A phenylalanine on a helix of a STAS domain-containing protein from Pseudomonadota marks the site that this nanobody is modelled to recognize. Leucines extend the nonpolar surface, while a threonine, an asparagine and nearby arginines offer polar partners. Every structure and binding outcome described here is a computational prediction, not a measurement.

Target sequence: MVYGFLNAFWRHSRQFRTPPGVRSSMATPPIQSVALPRIVDLDALDALREALLDALHAGPVEISAAAVERMSTNGLFMLLSAAETARRAGSELSIVKTSDAVRAAIARLGLAEAFAPLSRDR

Starting nanobody, numbered sequentially rather than by an antibody scheme: EVQLVESGGGLVQPGGSLRLSCAASDYTFRSYVMGWYRQAPGKGREFVAAIFSDGTAFYADSVKGRFTISRDNSKNTVYLQMNSLRAEDTAVYYCAALDPSGEGPDYWGQGTQVTVSS

Backbone model:
């Protein structure tokens, strides 16, 4: 279950890509808000994946991680995968709030540079 | 105990290529996220690339398009193909194994030196 999880985001990204020369960006879709749960462990990842995919289908995504007290390795990489899905689809994903737990997890995994472009106002 | 052994480092000119290997002593690593990190003199350790058991890969922006991570689970080995090398790629490169449910790297290799210099 867990180790096939990230392939869904890659497949989803390819489905959203607009070929060059074809654009339907006349109006900006509404921003979709996703709040991360307090514990982002393996049990939470399936529901979170579905929420992120639904949000990405509907428009640009803003993630609040303010409530997070524990962040797993797969949780962090799921956020990066969702950001790549948004990028490939010509959309945006940002993280507008974090917690000490999320910042510590990013630091422990050495992912500060990878997460920097996801900050609000980027 | 799990051991990671890197190899393939060396001296190369700018624009050159190197291929790093990381052999794991324990086949239970097939379920781990395998990663490469690097540490330049006087700097902290930074993320380079990671690859999941299903082959999904992630790259730091600074190496995207130039580096390719791959894994061969039958050999318990992870590779880093480094192309178009630059002086700023000079560092000790470390292999790491990360438990997907954990909160950080669990195991590190000894490191292999990559020097990019004309």
């Amino acid at each position: 279950m867990v180790y096939g999880f990230l392939n869904a985001f890659w497949r989803h990204s390819r489905q959203f890509r607009t070929p060059p020369g074809v654009r339907s960006s006349m109006a900006t879709p509404p921003i979709q808000s996703v709040a991360l749960p307090r514990i982002v462990d393996l049990d939470a990842l399936d529901a979170l994946r579905e929420a992120l995919l639904d949000a990405l289908h509907a428009g640009p995504v803003e993630i609040s991680a303010a409530a997070v007290e524990r962040m797993s390795t797969n949780g962090l990489f799921m956020l990066l995968s969702a950001a790549e899905t948004a990028r490939r689809a010509g959309s945006e994903l940002s993280i507008v709030k974090t917690s000490d737990a999320v910042r510590a997890a990013i630091a422990r995994l050495g992912l500060a540079e990878a997460f920097a472009p996801l900050s609000r106002d980027r | 105990e799990v051991q990671l052994v890197e190899s393939g480092g060396g001296l190369v000119q700018p624009g050159g290529s190197l291929r790093l290997s990381c052999a794991a002593s324990d086949y239970t690593f097939r379920s781990y996220v395998m990663g490469w990190y690097r540490q330049a003199p006087g700097k902290g350790r930074e993320f380079v690339a990671a690859i999941f058991s299903d082959g999904t890969a992630f790259y730091a922006d600074s190496v995207k398009g130039r580096f390719t991570i791959s894994r061969d689970n039958s050999k318990n080995t992870v590779y880093l193909q480094m192309n178009s090398l630059r002086a700023e790629d000079t560092a000790v490169y470390y292999c790491a194994a990360l438990d997907p449910s954990g909160e950080g790297p669990d195991y590190w290799g000894q490191g292999t030196q990559v020097t990019v210099s004309s």

That phenylalanine is the target's Phe77, initially surrounded by the binder's framework Phe47 and CDR2 residues Ala50, Phe52 and Phe58. The CDR3 backbone hydrogen-bonds to target Thr73 and Asn74. Each mutant is built from the best design so far, called the reference, and compared with it.

F52S+S53T alters CDR2, where Phe52 rests against target Leu6, Asn74 and Phe77, and Ser53 has no lasting partner. The prediction is no gain, no loss, so the reference stays. Neither new residue holds a contact, but binder Val33 now meets Phe77, perhaps compensating for the missing ring.

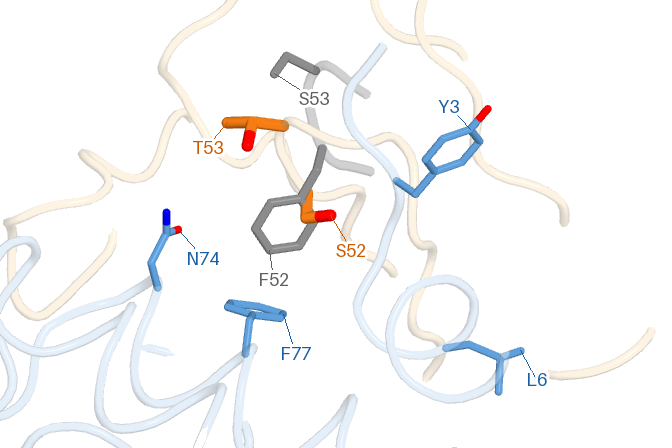
F52S+S53T near target Leu6, Asn74 and Phe77, with old side chains gray, new ones orange and target residues blue. Here and below, any dashes link polar atoms that lie close in one sampled model; the text goes by what most predictions agree on, which may be fewer bonds.

T56S+L98V shortens CDR2 Thr56, which touches target Leu6, and CDR3 Leu98, which touches target Thr73 and Leu109. This mutant is predicted to be the weaker binder. No reliable bound arrangement emerges, so lost nonpolar packing is only a plausible cause.

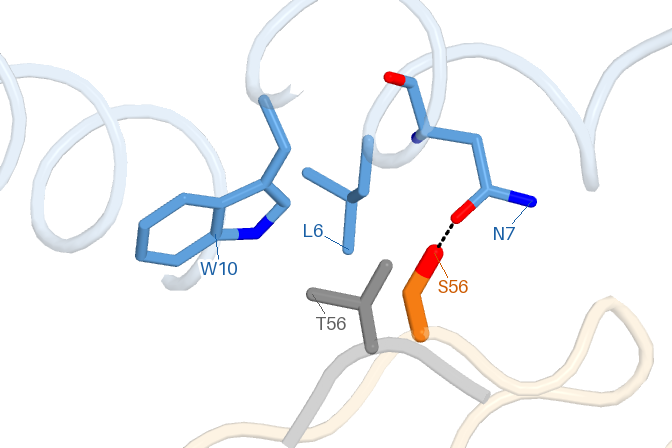
T56S beside target Leu6, Asn7 and Trp10.

D54Y replaces a CDR2 aspartate lying against target Tyr3 and Gly4. In the model, it renders the binder less sticky. Tyr54 finds no steady partner, and binder Phe52 and Phe58 both lose target Leu6, suggesting that the bulky ring disturbs its neighbours.

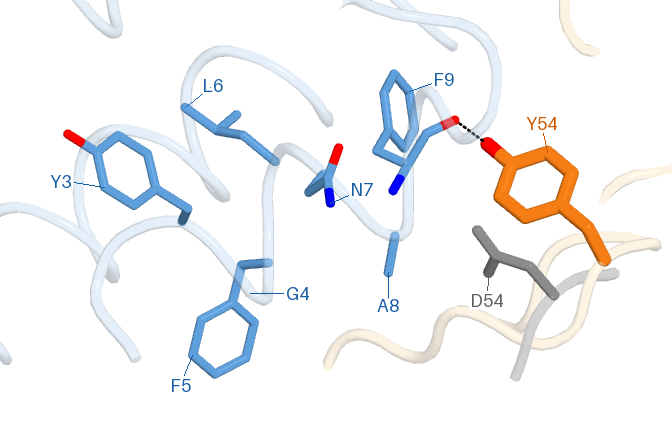
D54Y alongside the target stretch from Tyr3 to Phe9.

A50R+S53G changes Ala50, whose methyl group meets target Phe77, and the unengaged Ser53. The mutant is dropped, with far worse predicted binding. Its placement is uncertain, but a long, charged arginine probably fits poorly where a methyl sat; the glycine may also loosen CDR2.

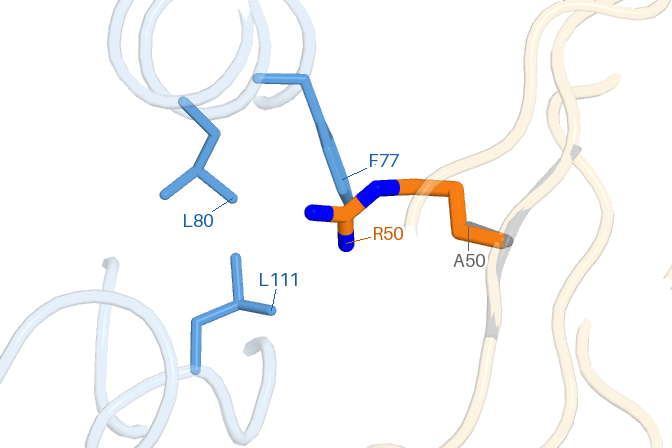
A50R laid onto the reference pose, with target Phe77, Leu80 and Leu111.

L98F puts a ring in place of the CDR3 leucine touching target Thr73 and Leu109. It is computed to be the weaker binder. Phe98 keeps both partners and adds target Phe77, but binder Asp99 loses its backbone hydrogen bond to Thr73, and binder Thr56 and Phe58 leave target Leu6. The extra bulk seems to cost more than it earns.

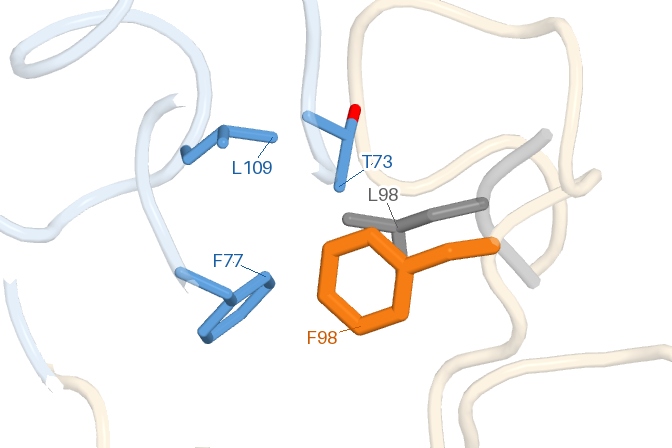
L98F among target Thr73, Phe77 and Leu109.

A50G+S53A removes the Ala50 methyl from beside target Phe77 and the hydroxyl from the unengaged Ser53. The modelled binder becomes far less sticky, and its position cannot be trusted. Taken with the arginine result, this suggests a close fit around alanine, although both mutants also alter position 53.

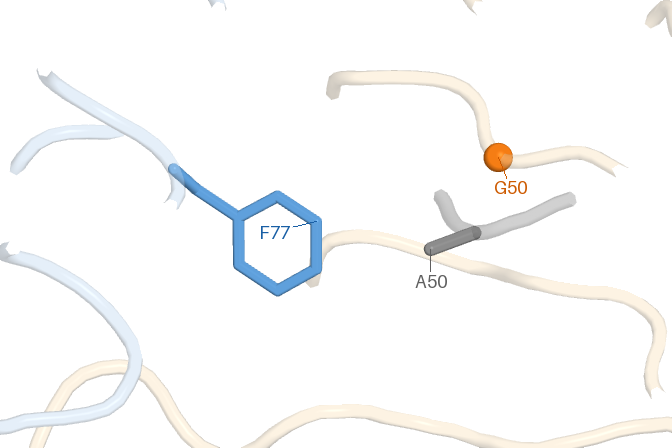
A50G next to target Phe77.

D99Y+P105F changes CDR3, where the Asp99 backbone bonds to target Thr73 and Pro105 leans on target Leu109. Predicted binding neither gains nor loses, and the pair is not kept. Tyr99 retains the bond, as a main-chain interaction allows. Phe105 has no steady contact, a loss perhaps offset by a new salt bridge from binder Asp106 to target Arg108.

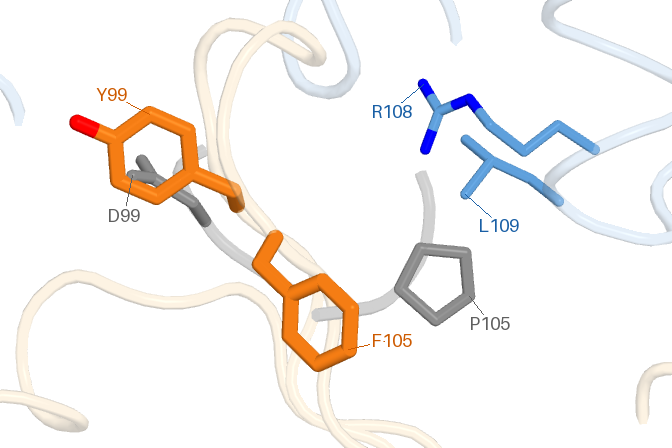
D99Y+P105F with target Arg108 and Leu109.

F52E+F58E makes acids of two rings that share target Leu6 and Phe77, with Phe52 also reaching target Asn74, and Phe58 target Leu80 and Ser81. The mutant is expected to be the weaker binder. Glu52 only grazes target Tyr3 and Phe77, while Glu58 keeps Phe77 alone. Carboxylates are costly to strip of water and probably suit this nonpolar patch poorly.

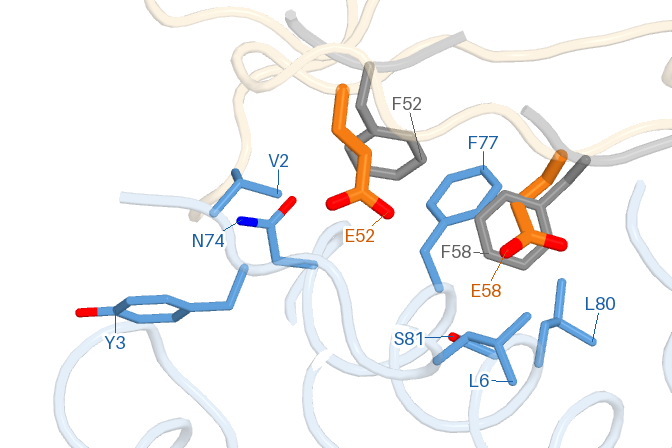
F52E+F58E with target residues including Leu6, Asn74, Phe77 and Leu80.

T56L+L98H enlarges the threonine touching target Leu6 and puts an imidazole where leucine meets target Thr73 and Leu109. The pair renders the binder far less sticky in the prediction. No dependable complex is available to explain this, though a polar ring may be unwelcome beside Leu109.

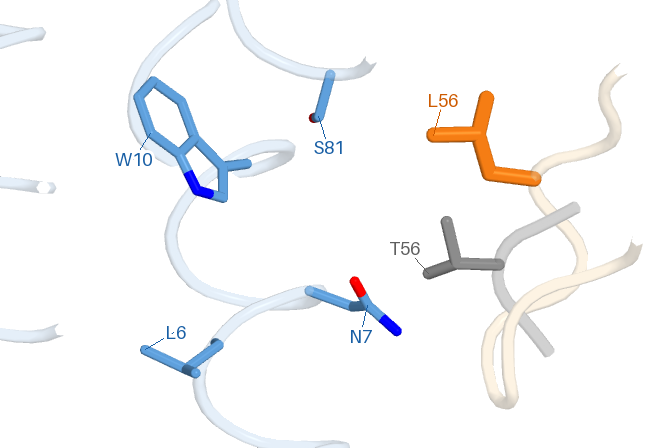
T56L near target Leu6, Asn7, Trp10 and Ser81.

F58R puts a positive charge in place of the ring contacting target Leu6, Phe77, Leu80 and Ser81. It is predicted to bind worse and is dropped. Arg58 stays on Phe77 and hydrogen-bonds to Ser81, which apparently does not repay the burial of a charge and the reduced nonpolar contact.

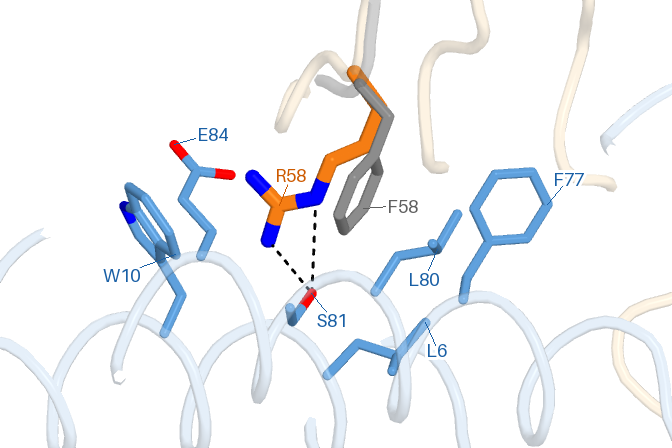
F58R with target residues including Phe77, Leu80, Ser81 and Glu84.

V33I+P100A changes CDR1 Val33, which brushes target Asn74, and CDR3 Pro100, which bonds to Asn74 backbone to backbone. The mutant is computed to be neither stronger nor weaker, leaving the reference unchanged. Ile33 remains marginal, while Ala100 adds a backbone bond to target Thr73. Binder Thr56 loses target Leu6, possibly cancelling that gain.

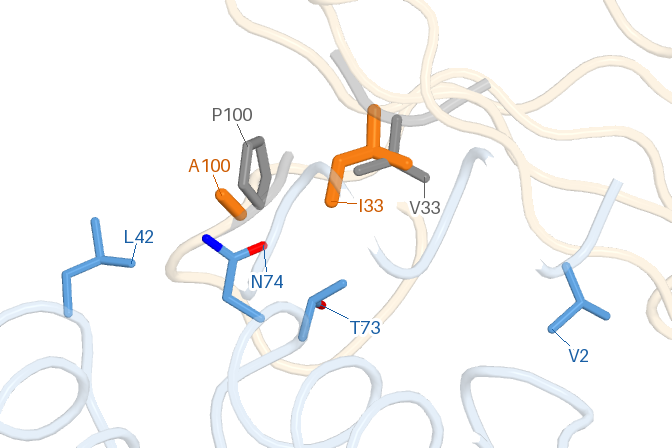
V33I+P100A near target Leu42, Thr73 and Asn74.

F58L+L98I reshapes the side chain on target Leu6, Phe77, Leu80 and Ser81, and the one on target Thr73 and Leu109. The modelled binder is far less sticky, with no convincing placement. Both replacements are hydrophobic, so shape is the likelier problem, but neither can be blamed separately.

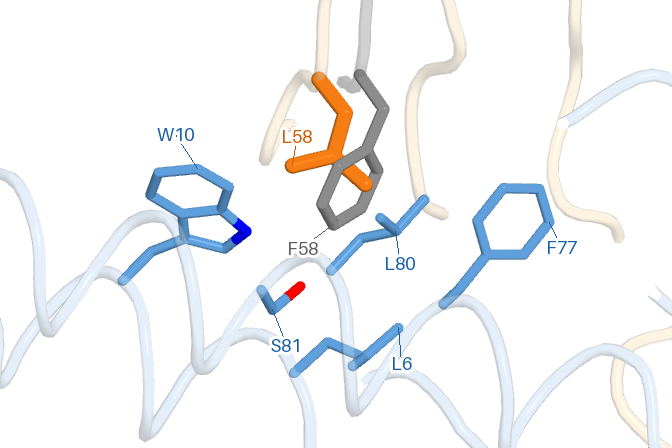
F58L with target Leu6, Trp10, Phe77, Leu80 and Ser81.

P100A alone replaces the proline whose backbone bonds to target Asn74. It is a keeper, predicted to bind better, and becomes the reference. Ala100 bonds to the backbones of target Thr73 and Asn74 and touches target Leu42, while binder Asp106 pairs with target Arg108. Binder Gly102 gives up its bond to the Thr73 backbone, so CDR3 may have settled differently. The contacts do not clearly explain why no benefit appears alongside V33I.

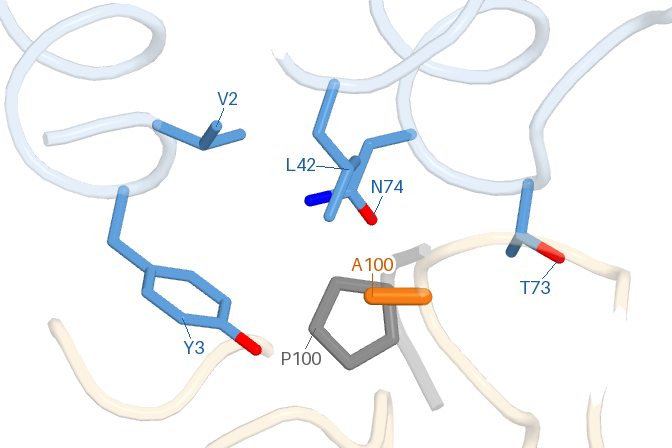
P100A with target Val2, Tyr3, Leu42, Thr73 and Asn74.

A57Q+F58V changes Ala57, which has no steady partner, and Phe58, which in this reference touches target Phe77 and Ser81. The mutant is predicted to be the stronger binder, and both substitutions are carried forward. Val58 contacts target Phe77 and Leu80, binder Leu98 gains Phe77, and Gln57 stays unengaged. A compact hydrophobe may let the binder close around the ring, although an indirect effect of glutamine cannot be excluded.

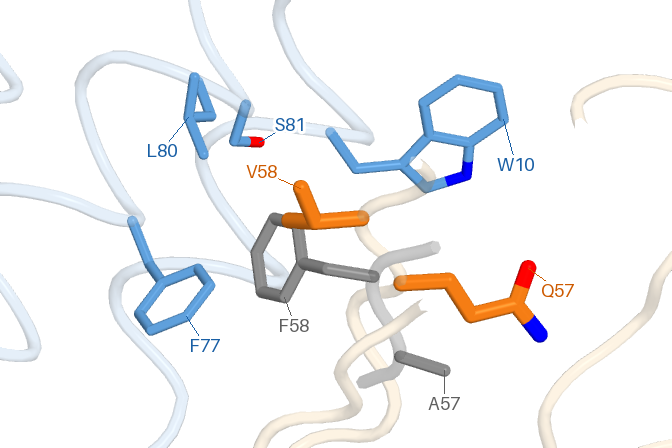
A57Q+F58V near target Trp10, Phe77, Leu80 and Ser81.

F52L+A100P replaces the ring now on target Leu6 and Phe77, and restores proline where alanine engages target Leu42, Thr73 and Asn74. In the model the binder becomes far stickier, making this the reference. Leu52 touches only Phe77, and Pro100 preserves the alanine's contacts. Since proline was earlier less favorable than alanine, a better fit of leucine is a tempting explanation, but the two effects are not separated.

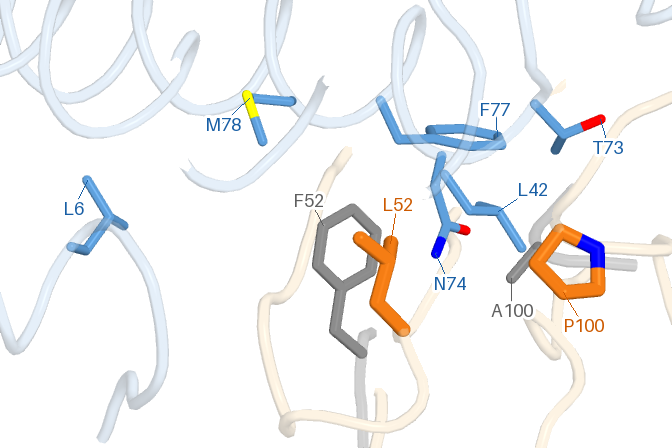
F52L+A100P with target residues including Leu42, Thr73, Asn74 and Phe77.

L52N exchanges the leucine on target Phe77 for an amide of similar size. Predicted binding is far worse, and the mutant is dropped. Asn52 still touches Phe77, but the binder shifts: its Phe47 leaves that ring, and its Lys64 loses a salt bridge to target Glu84. A polar group held against the ring may be costly, whereas the smaller serine, tolerated in an earlier background, stays clear.

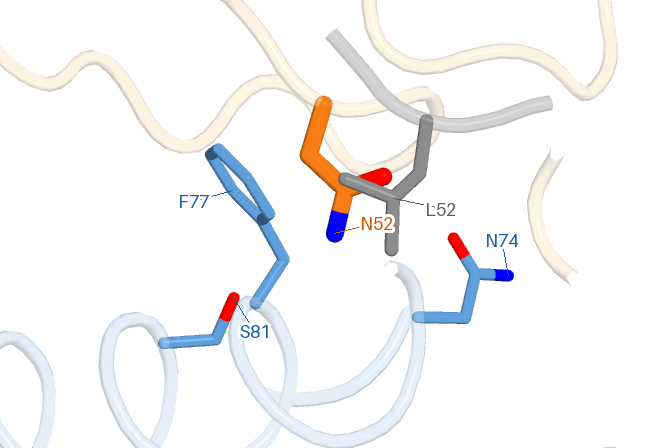
L52N beside target Asn74, Phe77 and Ser81.

The best design carries F52L+A57Q+F58V, with its original Pro100 restored. It has a confidently modelled interface and is predicted to bind far better than the starting nanobody.

Final sequence: EVQLVESGGGLVQPGGSLRLSCAASDYTFRSYVMGWYRQAPGKGREFVAAILSDGTQVYADSVKGRFTISRDNSKNTVYLQMNSLRAEDTAVYYCAALDPSGEGPDYWGQGTQVTVSS

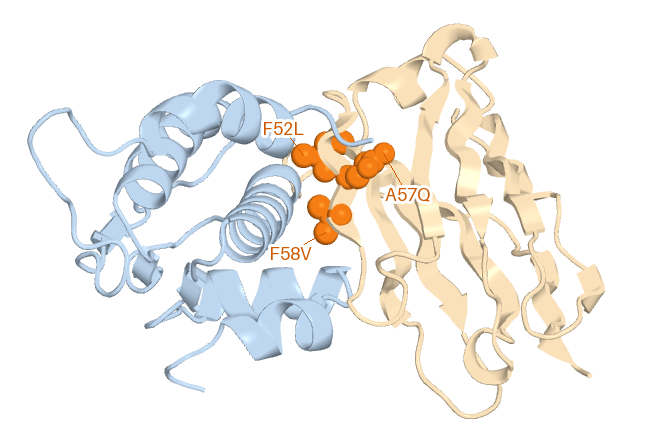
The final complex, with the target pale blue, the binder pale orange and side chains that differ from the start as orange spheres.

The predictions favor a close, nonpolar enclosure of target Phe77, built from binder Val33, Phe47, Ala50, Leu52, Val58 and Leu98. Leucine at 52 and valine at 58 do well in place of the original rings, although each arrives with a second substitution. Alanine at 50 and leucine at 98 are best retained, since every mutant altering either fares worse.

Around this core, the favored design bonds its backbone at positions 99 and 100 to target Thr73 and Asn74, with some freedom of side chain. Binder Tyr37 holds target Leu109, while binder Glu103, Asp106 and Lys64 pair with target Arg70, Arg108 and Glu84, respectively. The predictions discourage charged side chains against Phe77, asparagine at 52 and aromatic bulk at 54 or 98.